Biochemist: Our target is a helix-turn-helix domain-containing protein from Pseudoalteromonas, and the site mixes greasy side chains with charged ones. How does a nanobody cover the grease without stranding a charge? Numbering runs sequentially along each chain.

Target: MNVKLLTAEELAKLLRTSAAQIYNISSRDDEGIELPRSIRVGRRRLWPESEVEAWISAQLTNQSETSFKPESQPKPKTINRI

Starting nanobody: DVQLVESGGGLVQPGGSLRLSCAYSGSDFLKIKNDWYRQAPGKERELVAGIDISVVSGADSTNYADSVKGRFTISRDSAKNTVYLQMNSLKPEDTAVYYCNAIFLNIFGRYNYWGQGTQVTVSS

Predicted starting complex, target first:
Amino acid sequence: MNVKLLTAEELAKLLRTSAAQIYNISSRDDEGIELPRSIRVGRRRLWPESEVEAWISAQLTNQSETSFKPESQPKPKTINRI
Amino acid sequence: DVQLVESGGGLVQPGGSLRLSCAYSGSDFLKIKNDWYRQAPGKERELVAGIDISVVSGADSTNYADSVKGRFTISRDSAKNTVYLQMNSLKPEDTAVYYCNAIFLNIFGRYNYWGQGTQVTVSS
Repeated sequence: MNVKLLTAEELAKLLRTSAAQIYNISSRDDEGIELPRSIRVGRRRLWPESEVEAWISAQLTNQSETSFKPESQPKPKTINRI
Repeated sequence: DVQLVESGGGLVQPGGSLRLSCAYSGSDFLKIKNDWYRQAPGKERELVAGIDISVVSGADSTNYADSVKGRFTISRDSAKNTVYLQMNSLKPEDTAVYYCNAIFLNIFGRYNYWGQGTQVTVSS
């Protein structure tokens, strides 16, 4: 069984953030997007590549209504320095 | 700061070619989808071409409106965060304002952005 698993560091690199933020988001139940499904292998939390890929694909199907007027686009949140 | 900068529009004769560019100048967001739409006067905006970016496998998926298949090609240069629409064998029916549309992710959410539009005019 050849399942590719990502560490928090690898997932953070993919999502343009830090491992600390990955762990912070994983423990929250409020704002932000829900992270891909993870598994535990011993004491480590890991993310299967298949779950990450499925999660990204789901973002494509969850599009909101059109935002035709670019000047009204909301400014997205960014990560602060860690 | 997500800004989509469109370029490459203009006036061209029937049978001619243009290449549109849509560039993202930041690094804080992951682009997962980039589409080109167009809107001719008095008509509804329509999807022209799209690319779903596979950040895990690298095997992007492209799609095209039937009216442009075989003439238009969407591609990307990930090193420059730029998506291109190569438009060949242009017809007067292709005259429209062309809009870049992209979906971005970060850990805070999903964001849908549009460019300002670039005019393409195909006229003899």

Structural biologist: All structures here, and all verdicts on binding, are computed rather than measured. Each mutant is compared with the reference, the best design so far.

Biochemist: The starting nanobody has no reliable pose, so its Tyr111 in CDR3 has no known partner. Is Y111V predicted to be favourable or unfavourable for binding?

Structural biologist: Unfavourable. The pose stays uncertain, so contacts can't say why.

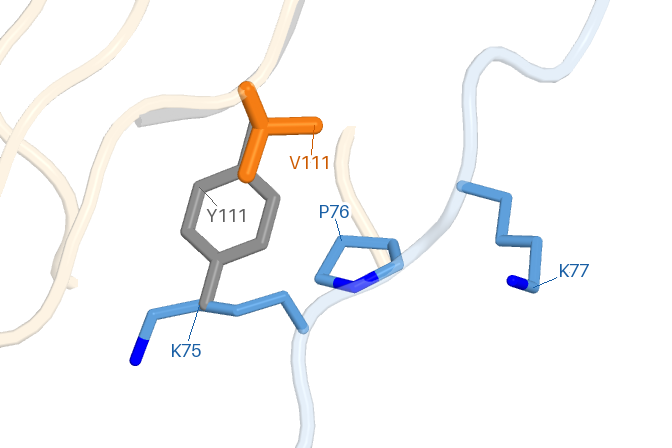
Y111V near target Lys75, Pro76 and Lys77, with the old binder laid onto the new pose (old side chain gray, new orange, target residues blue). Here and below, any dashes link polar atoms that lie close in one sampled model; the text follows the consensus of the predictions, so the two can differ.

Biochemist: Binder Leu105, also in CDR3, is equally unplaced. Is modelled binding up, down or flat after L105F?

Structural biologist: Flat. Trading one hydrophobe for a larger one still gives no dependable pose, and we keep leucine.

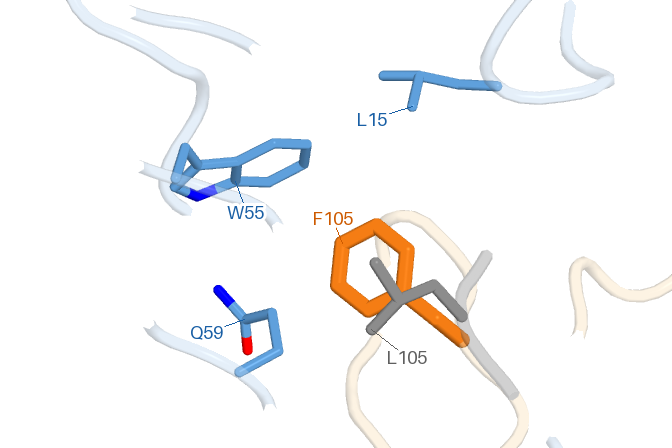
L105F with target Leu15, Trp55 and Gln59.

Biochemist: Back to the binder's unplaced Tyr111. If Y111A were built, would you expect it to beat the reference?

Structural biologist: Probably not; it would fall short, again without settling. Both smaller residues lose, so the ring may matter, perhaps to the loop's shape.

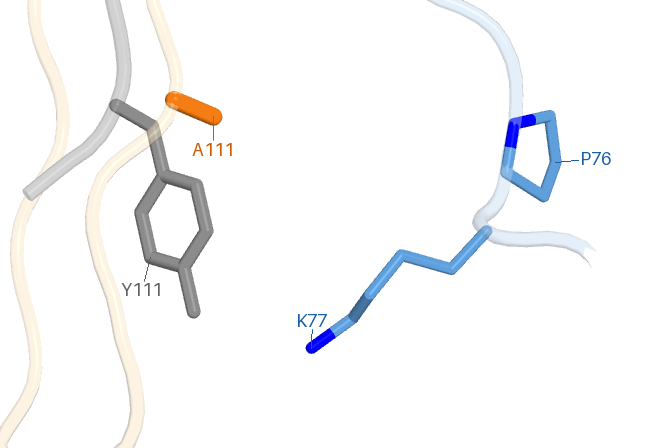
Y111A with target Pro76 and Lys77.

Biochemist: Ser57 in CDR2 has no assignable contacts either. Would S57Y make the binder better?

Structural biologist: Probably, yes, and it becomes the reference. A pose emerges in which Tyr57 lies against target Glu53 and hydrogen-bonds to the backbone of target Ser50. Tyrosine's broad ring and polar tip plausibly suit this exposed stretch of helix.

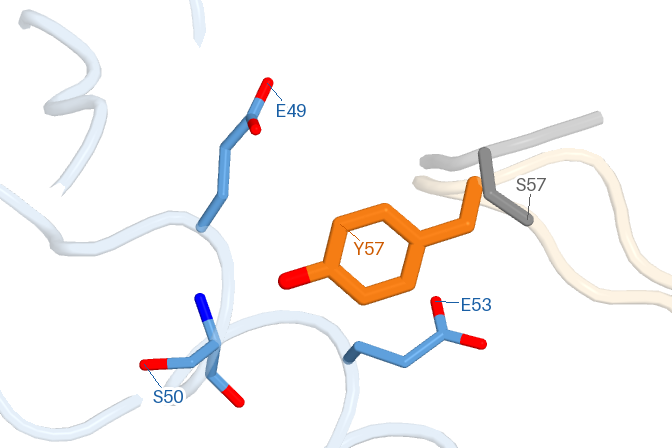
S57Y with target Glu49, Ser50 and Glu53.

Biochemist: Ile107 in CDR3 now rests on target Leu15, Thr17, Gln21 and Ile25. Is the predicted effect of I107N on affinity positive, negative or null?

Structural biologist: Strongly negative, and the pose becomes unreliable. In this setting, an amide probably can't replace isoleucine's hydrophobic packing.

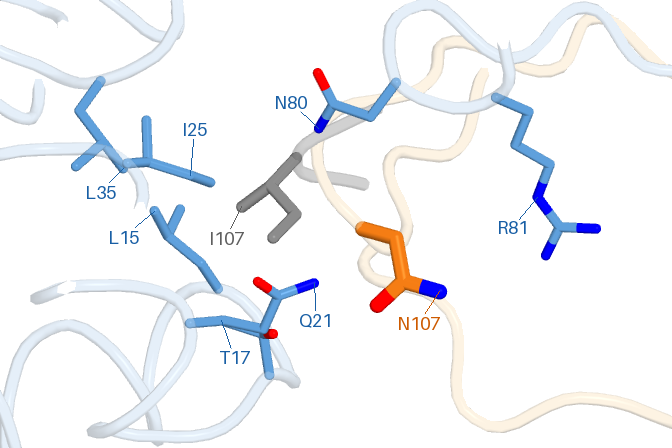
I107N with target Leu15, Thr17, Gln21 and Ile25.

Biochemist: Take F29Y/I107N/F108R. Besides Ile107's packing, Phe29 in CDR1 has a backbone hydrogen bond to target Arg16, and Phe108 lies on target Lys77, Thr78 and Ile79. Favourable or unfavourable in the model?

Structural biologist: Very unfavourable, with no trustworthy pose. CDR3 gives up neighbouring hydrophobes, a likely cost, though I can't divide the blame.

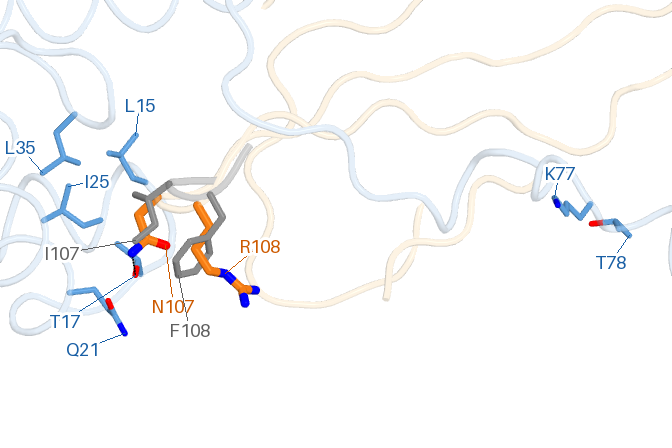
I107N and F108R with target Leu15, Thr17, Ile25, Lys77 and Thr78.

Biochemist: And F29Y alone, at the residue bonded to target Arg16: expected binding up, down or flat?

Structural biologist: Down, and the pose is uncertain again. A backbone bond doesn't explain why an added hydroxyl should matter.

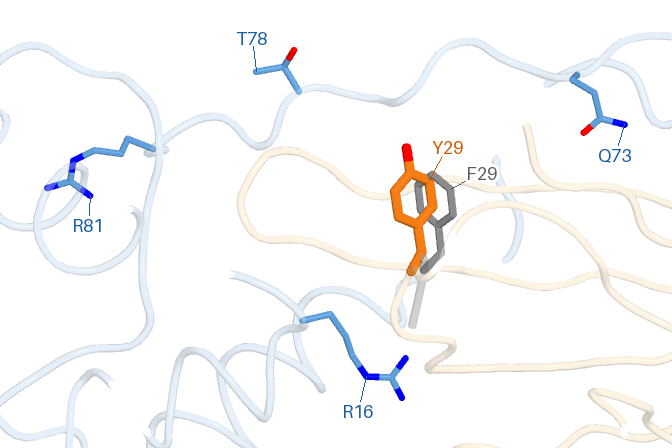
F29Y with target Arg16, Gln73, Thr78 and Arg81.

Biochemist: Now F29Y/I107N/G109R. Phe29 and Ile107 start with the same contacts, and Gly109 in CDR3 has no lasting partner. Would this mutant be expected to beat the reference?

Structural biologist: Most likely, yes, and all three swaps carry forward. The pose shifts: Asn107 pairs backbone to backbone with target Leu15 and Arg16 and hydrogen-bonds to target Thr17. Binder Phe108 reaches Thr17 too, and binder Asp28 gains a salt bridge and backbone bond to Arg16, which Tyr29 only grazes. Arg109 finds no steady partner. Replacing glycine might reshape the loop so that asparagine fits, but G109R is never tested alone.

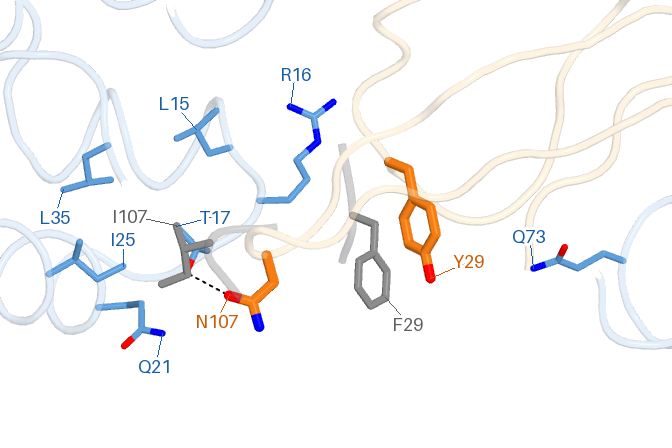
I107N and F29Y with target Leu15, Arg16, Thr17 and Gln21.

Biochemist: Binder Val55 in CDR2 touches target Leu14 and Ile56, with a backbone bond to Glu53. In CDR3, Leu105 meets target Gln59 and Asn112 brushes Gln73. Would V55G/L105Q/N112K improve predicted binding?

Structural biologist: Probably not; it looks far worse, with no convincing pose. Removing valine's packing and making leucine polar could both contribute, but neither is isolated.

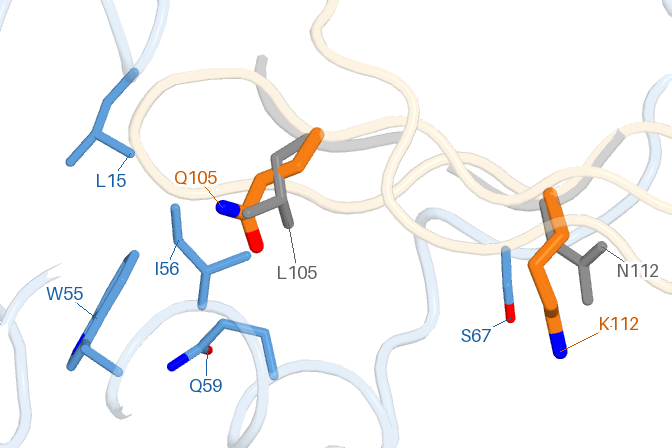
N112K and L105Q laid onto the earlier design's pose, with target Trp55, Ile56, Gln59 and Ser67.

Biochemist: Binder Tyr29 grazes target Arg16. Binder Arg110 bonds to the backbone of target Gln59 and Asn62, and binder Tyr113 lies on target Gln73 and Pro74. Is the computed effect of Y29K/R110L/Y113F positive, negative or null?

Structural biologist: Negative. In a shifted pose, Lys29 still only grazes Arg16, Phe113 has no steady contact, and binder Asp28 loses its salt bridge. Leu110 touches target Gln59, Gln63 and Phe68, but its side chain can't donate hydrogen bonds, which may be part of the cost.

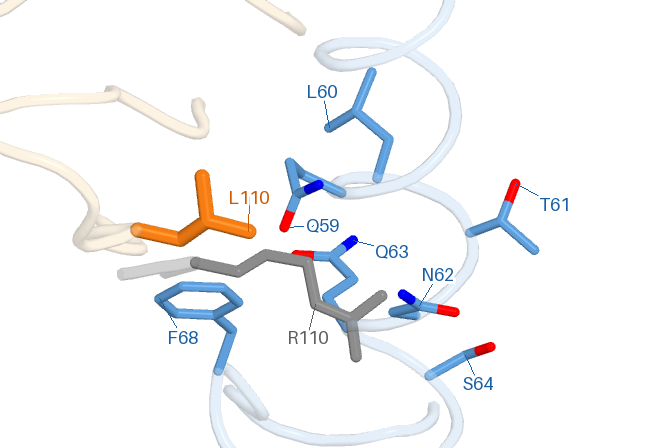
R110L with target Gln59, Asn62, Gln63 and Phe68.

Biochemist: Next, S54R/F108L/R110H. Ser54 in CDR2 hydrogen-bonds to target Glu53, Phe108 covers target Thr17, Gln21, Ile25, Leu35 and Trp55, and Arg110 has those backbone bonds. Is the prediction favourable or unfavourable?

Structural biologist: Unfavourable. The binder moves, leaving Arg54 against Glu53, Leu108 on just target Leu15 and Leu35, and His110 on target Gln63. Binder Asn107 also loses its pairing with Leu15. I suspect the shorter CDR3 side chains can't span the same surface.

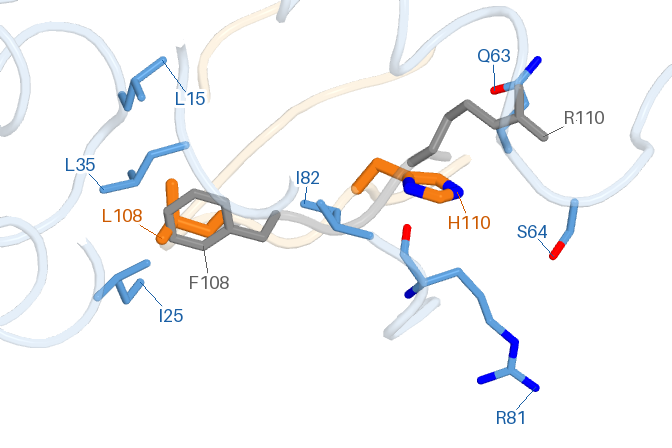
F108L and R110H with target Leu15, Ile25, Leu35 and Gln63.

Biochemist: Ile32 in CDR1 sits on target Ile56 and Leu60, and binder Phe108 covers that broad patch. Modelled binding after I32L/F108I: up, down or flat?

Structural biologist: Far down. Leu32 keeps the same partners, while Ile108 pairs with the backbone of target Leu15 and touches Leu15, Thr17, Leu35 and Trp55, missing Gln21 and Ile25. As the pose shifts, binder Val55 and Tyr57 lose hydrogen bonds. Both swaps stay hydrophobic, so shape probably matters.

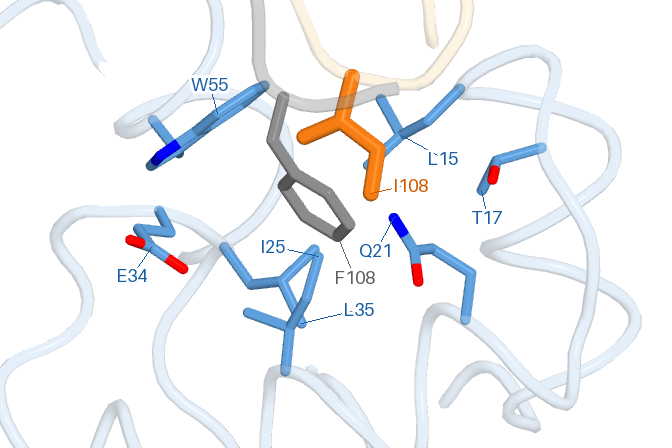
F108I with target Leu15, Thr17, Gln21, Ile25, Leu35 and Trp55.

Biochemist: Binder Asp28 has its salt bridge and backbone bond to target Arg16, and Ser54 its hydrogen bond to target Glu53. If built, should D28E/S54K outdo the reference?

Structural biologist: Most likely, yes, so it takes over. Glu28 hardly reaches Arg16, but the pose shifts and binder Ser27 and Tyr29 make backbone bonds to it. Lys54 lies along Glu53, and binder Val56 gains target Leu14, though Tyr57 loses its bond to target Ser50. Lysine may suit the acidic surroundings, but no salt bridge appears and neither swap is isolated.

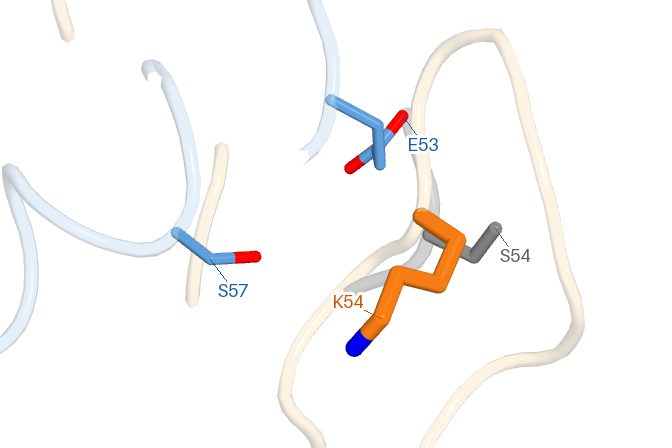
S54K with target Glu53 and Ser57.

Biochemist: Leu30 in CDR1 only skims target Leu14, Leu15, Arg16 and Ile56. Would L30K make a better binder in the model?

Structural biologist: Probably not; it looks much worse, and no firm pose survives. A positive charge beside those hydrophobes and an arginine is plausibly costly. Leucine might also support its own loop.

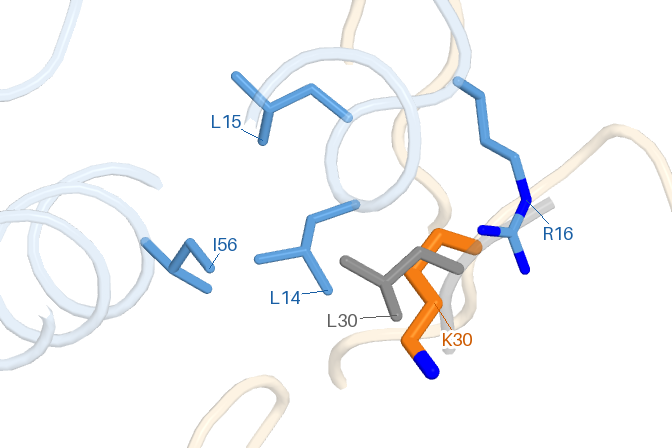
L30K with target Leu14, Leu15, Arg16 and Ile56.

Biochemist: Consider E28D/V55A/N107Q. Glu28 brushes target Arg16, Val55 touches target Leu14 and Ile56 and bonds to Glu53, and Asn107 bonds to target Leu15, Arg16 and Thr17. Is the expected effect on affinity positive, negative or null?

Structural biologist: Negative. Asp28 regains its salt bridge and backbone bond, but binder Ser27 and Tyr29 lose their bonds to Arg16 as the pose moves. Ala55 keeps only its backbone bond. Gln107 still bonds to Leu15 and Arg16 but merely rests on Thr17. The salt bridge apparently can't make up for the losses.

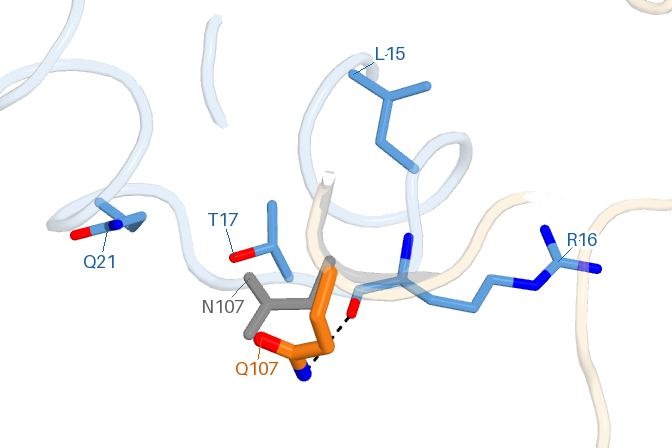
N107Q with target Leu15, Arg16, Thr17 and Gln21.

Biochemist: Binder Lys54 lies along target Glu53. Is K54H computed to be favourable or unfavourable?

Structural biologist: Highly unfavourable. His54 hydrogen-bonds to Glu53, but the binder shifts: Tyr29 and Val55 lose backbone bonds, and Val56 leaves target Leu14. Lysine's flexible, charged chain may seat CDR2 better than a mostly neutral ring does.

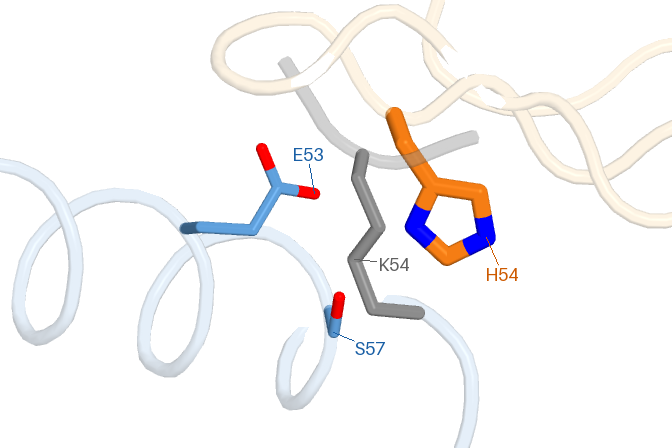
K54H with target Glu53 and Ser57.

Biochemist: With binder Ile32 on target Ile56 and Leu60, and Lys54 on target Glu53, does I32W/K54R send predicted binding up, down or nowhere?

Structural biologist: Sharply down, with no credible pose. Tryptophan may be too bulky there, although arginine could share the blame despite keeping the charge.

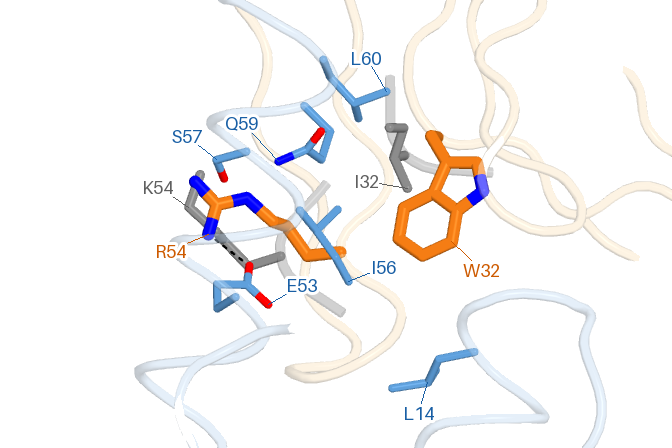
I32W and K54R with target Glu53, Ile56 and Leu60.

Biochemist: Ile32 and Lys54 start from those same contacts, and binder Tyr29 has its backbone bond to target Arg16. Would you expect Y29L/I32L/K54S to beat the reference?

Structural biologist: Probably not; it would fall far short. Leu29 and Leu32 keep their partners and Ser54 hydrogen-bonds to target Glu53, yet the shifted pose costs binder Ser27 and Val55 their backbone bonds. The swapped residues' own contacts explain little, so seating may be the problem.

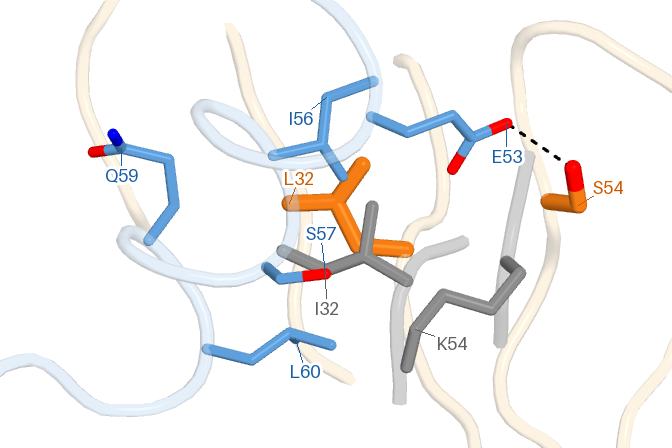
I32L and K54S with target Glu53, Ile56 and Leu60.

Biochemist: Binder Arg110 now bonds to the backbone of target Gln59 and forms a salt bridge with Glu65. Binder Asn112 touches target Phe68, and Lys54 remains on Glu53. Would K54S/R110L/N112S improve modelled binding?

Structural biologist: Probably not; it looks far worse. Ser54 hydrogen-bonds to Glu53, Leu110 rests on target Gln59 and Leu60, and Ser112 just brushes target Glu71. The pose moves, and binder Ser27 and Tyr29 release target Arg16. Losing two positive charges beside glutamates is a plausible cause.

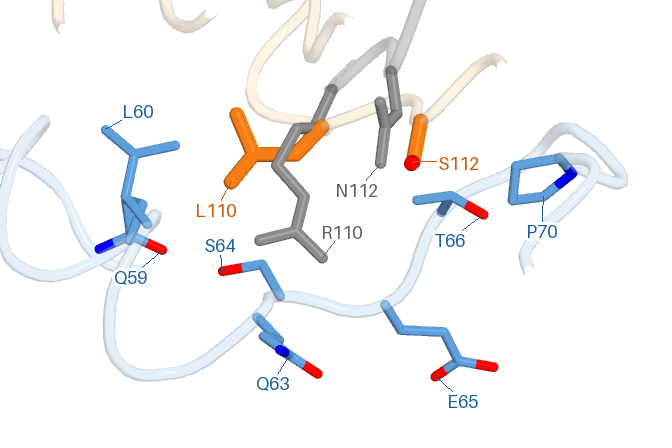
R110L and N112S with target Gln59, Leu60 and Glu65.

Biochemist: Which design comes out best overall?

Structural biologist: The one carrying D28E/F29Y/S54K/S57Y/I107N/G109R. It is predicted to bind far better than the start, with moderate confidence in the interface.

Final nanobody: DVQLVESGGGLVQPGGSLRLSCAYSGSEYLKIKNDWYRQAPGKERELVAGIDIKVVYGADSTNYADSVKGRFTISRDSAKNTVYLQMNSLKPEDTAVYYCNAIFLNNFRRYNYWGQGTQVTVSS

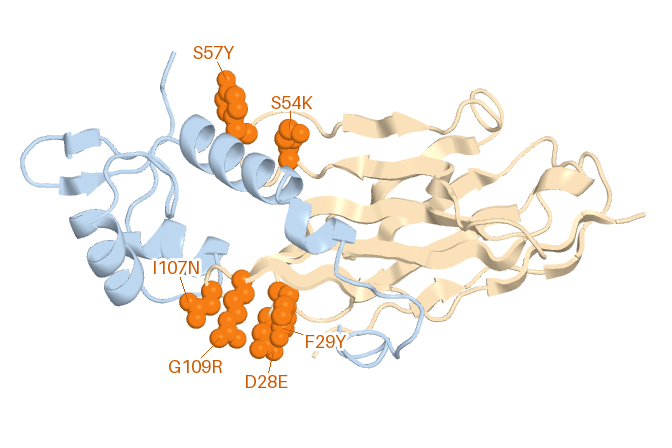
The whole final complex, with the target pale blue, the binder pale orange and the side chains that differ from the start as orange spheres.

Biochemist: So what does this target want from a binder?

Structural biologist: The predictions favour hydrophobic cover edged with hydrogen bonds. In CDR3, that means a broad ring, Phe108, over target Leu15, Ile25, Leu35 and Trp55. Beside it, the short amide Asn107 bonds along target Leu15 to Thr17, though it is favoured only together with Tyr29 and Arg109. The long, positive Arg110 reaches target Gln59 and Glu65.

In CDR2, they favour Lys54 and Tyr57 against target Glu53, with Val55 and Val56 covering target Leu14. In CDR1, Ile32 fits target Ile56 and Leu60, while the backbones of Ser27 and Tyr29 hold target Arg16.

They disfavour lysine at binder position 30, histidine at 54 and, in the starting design, small residues at 111. Replacing binder Ile32, Val55, Phe108 or Arg110 also looks risky, though that evidence comes only from combined swaps. A new hydrogen bond or salt bridge seems a poor trade if it unseats the other loops.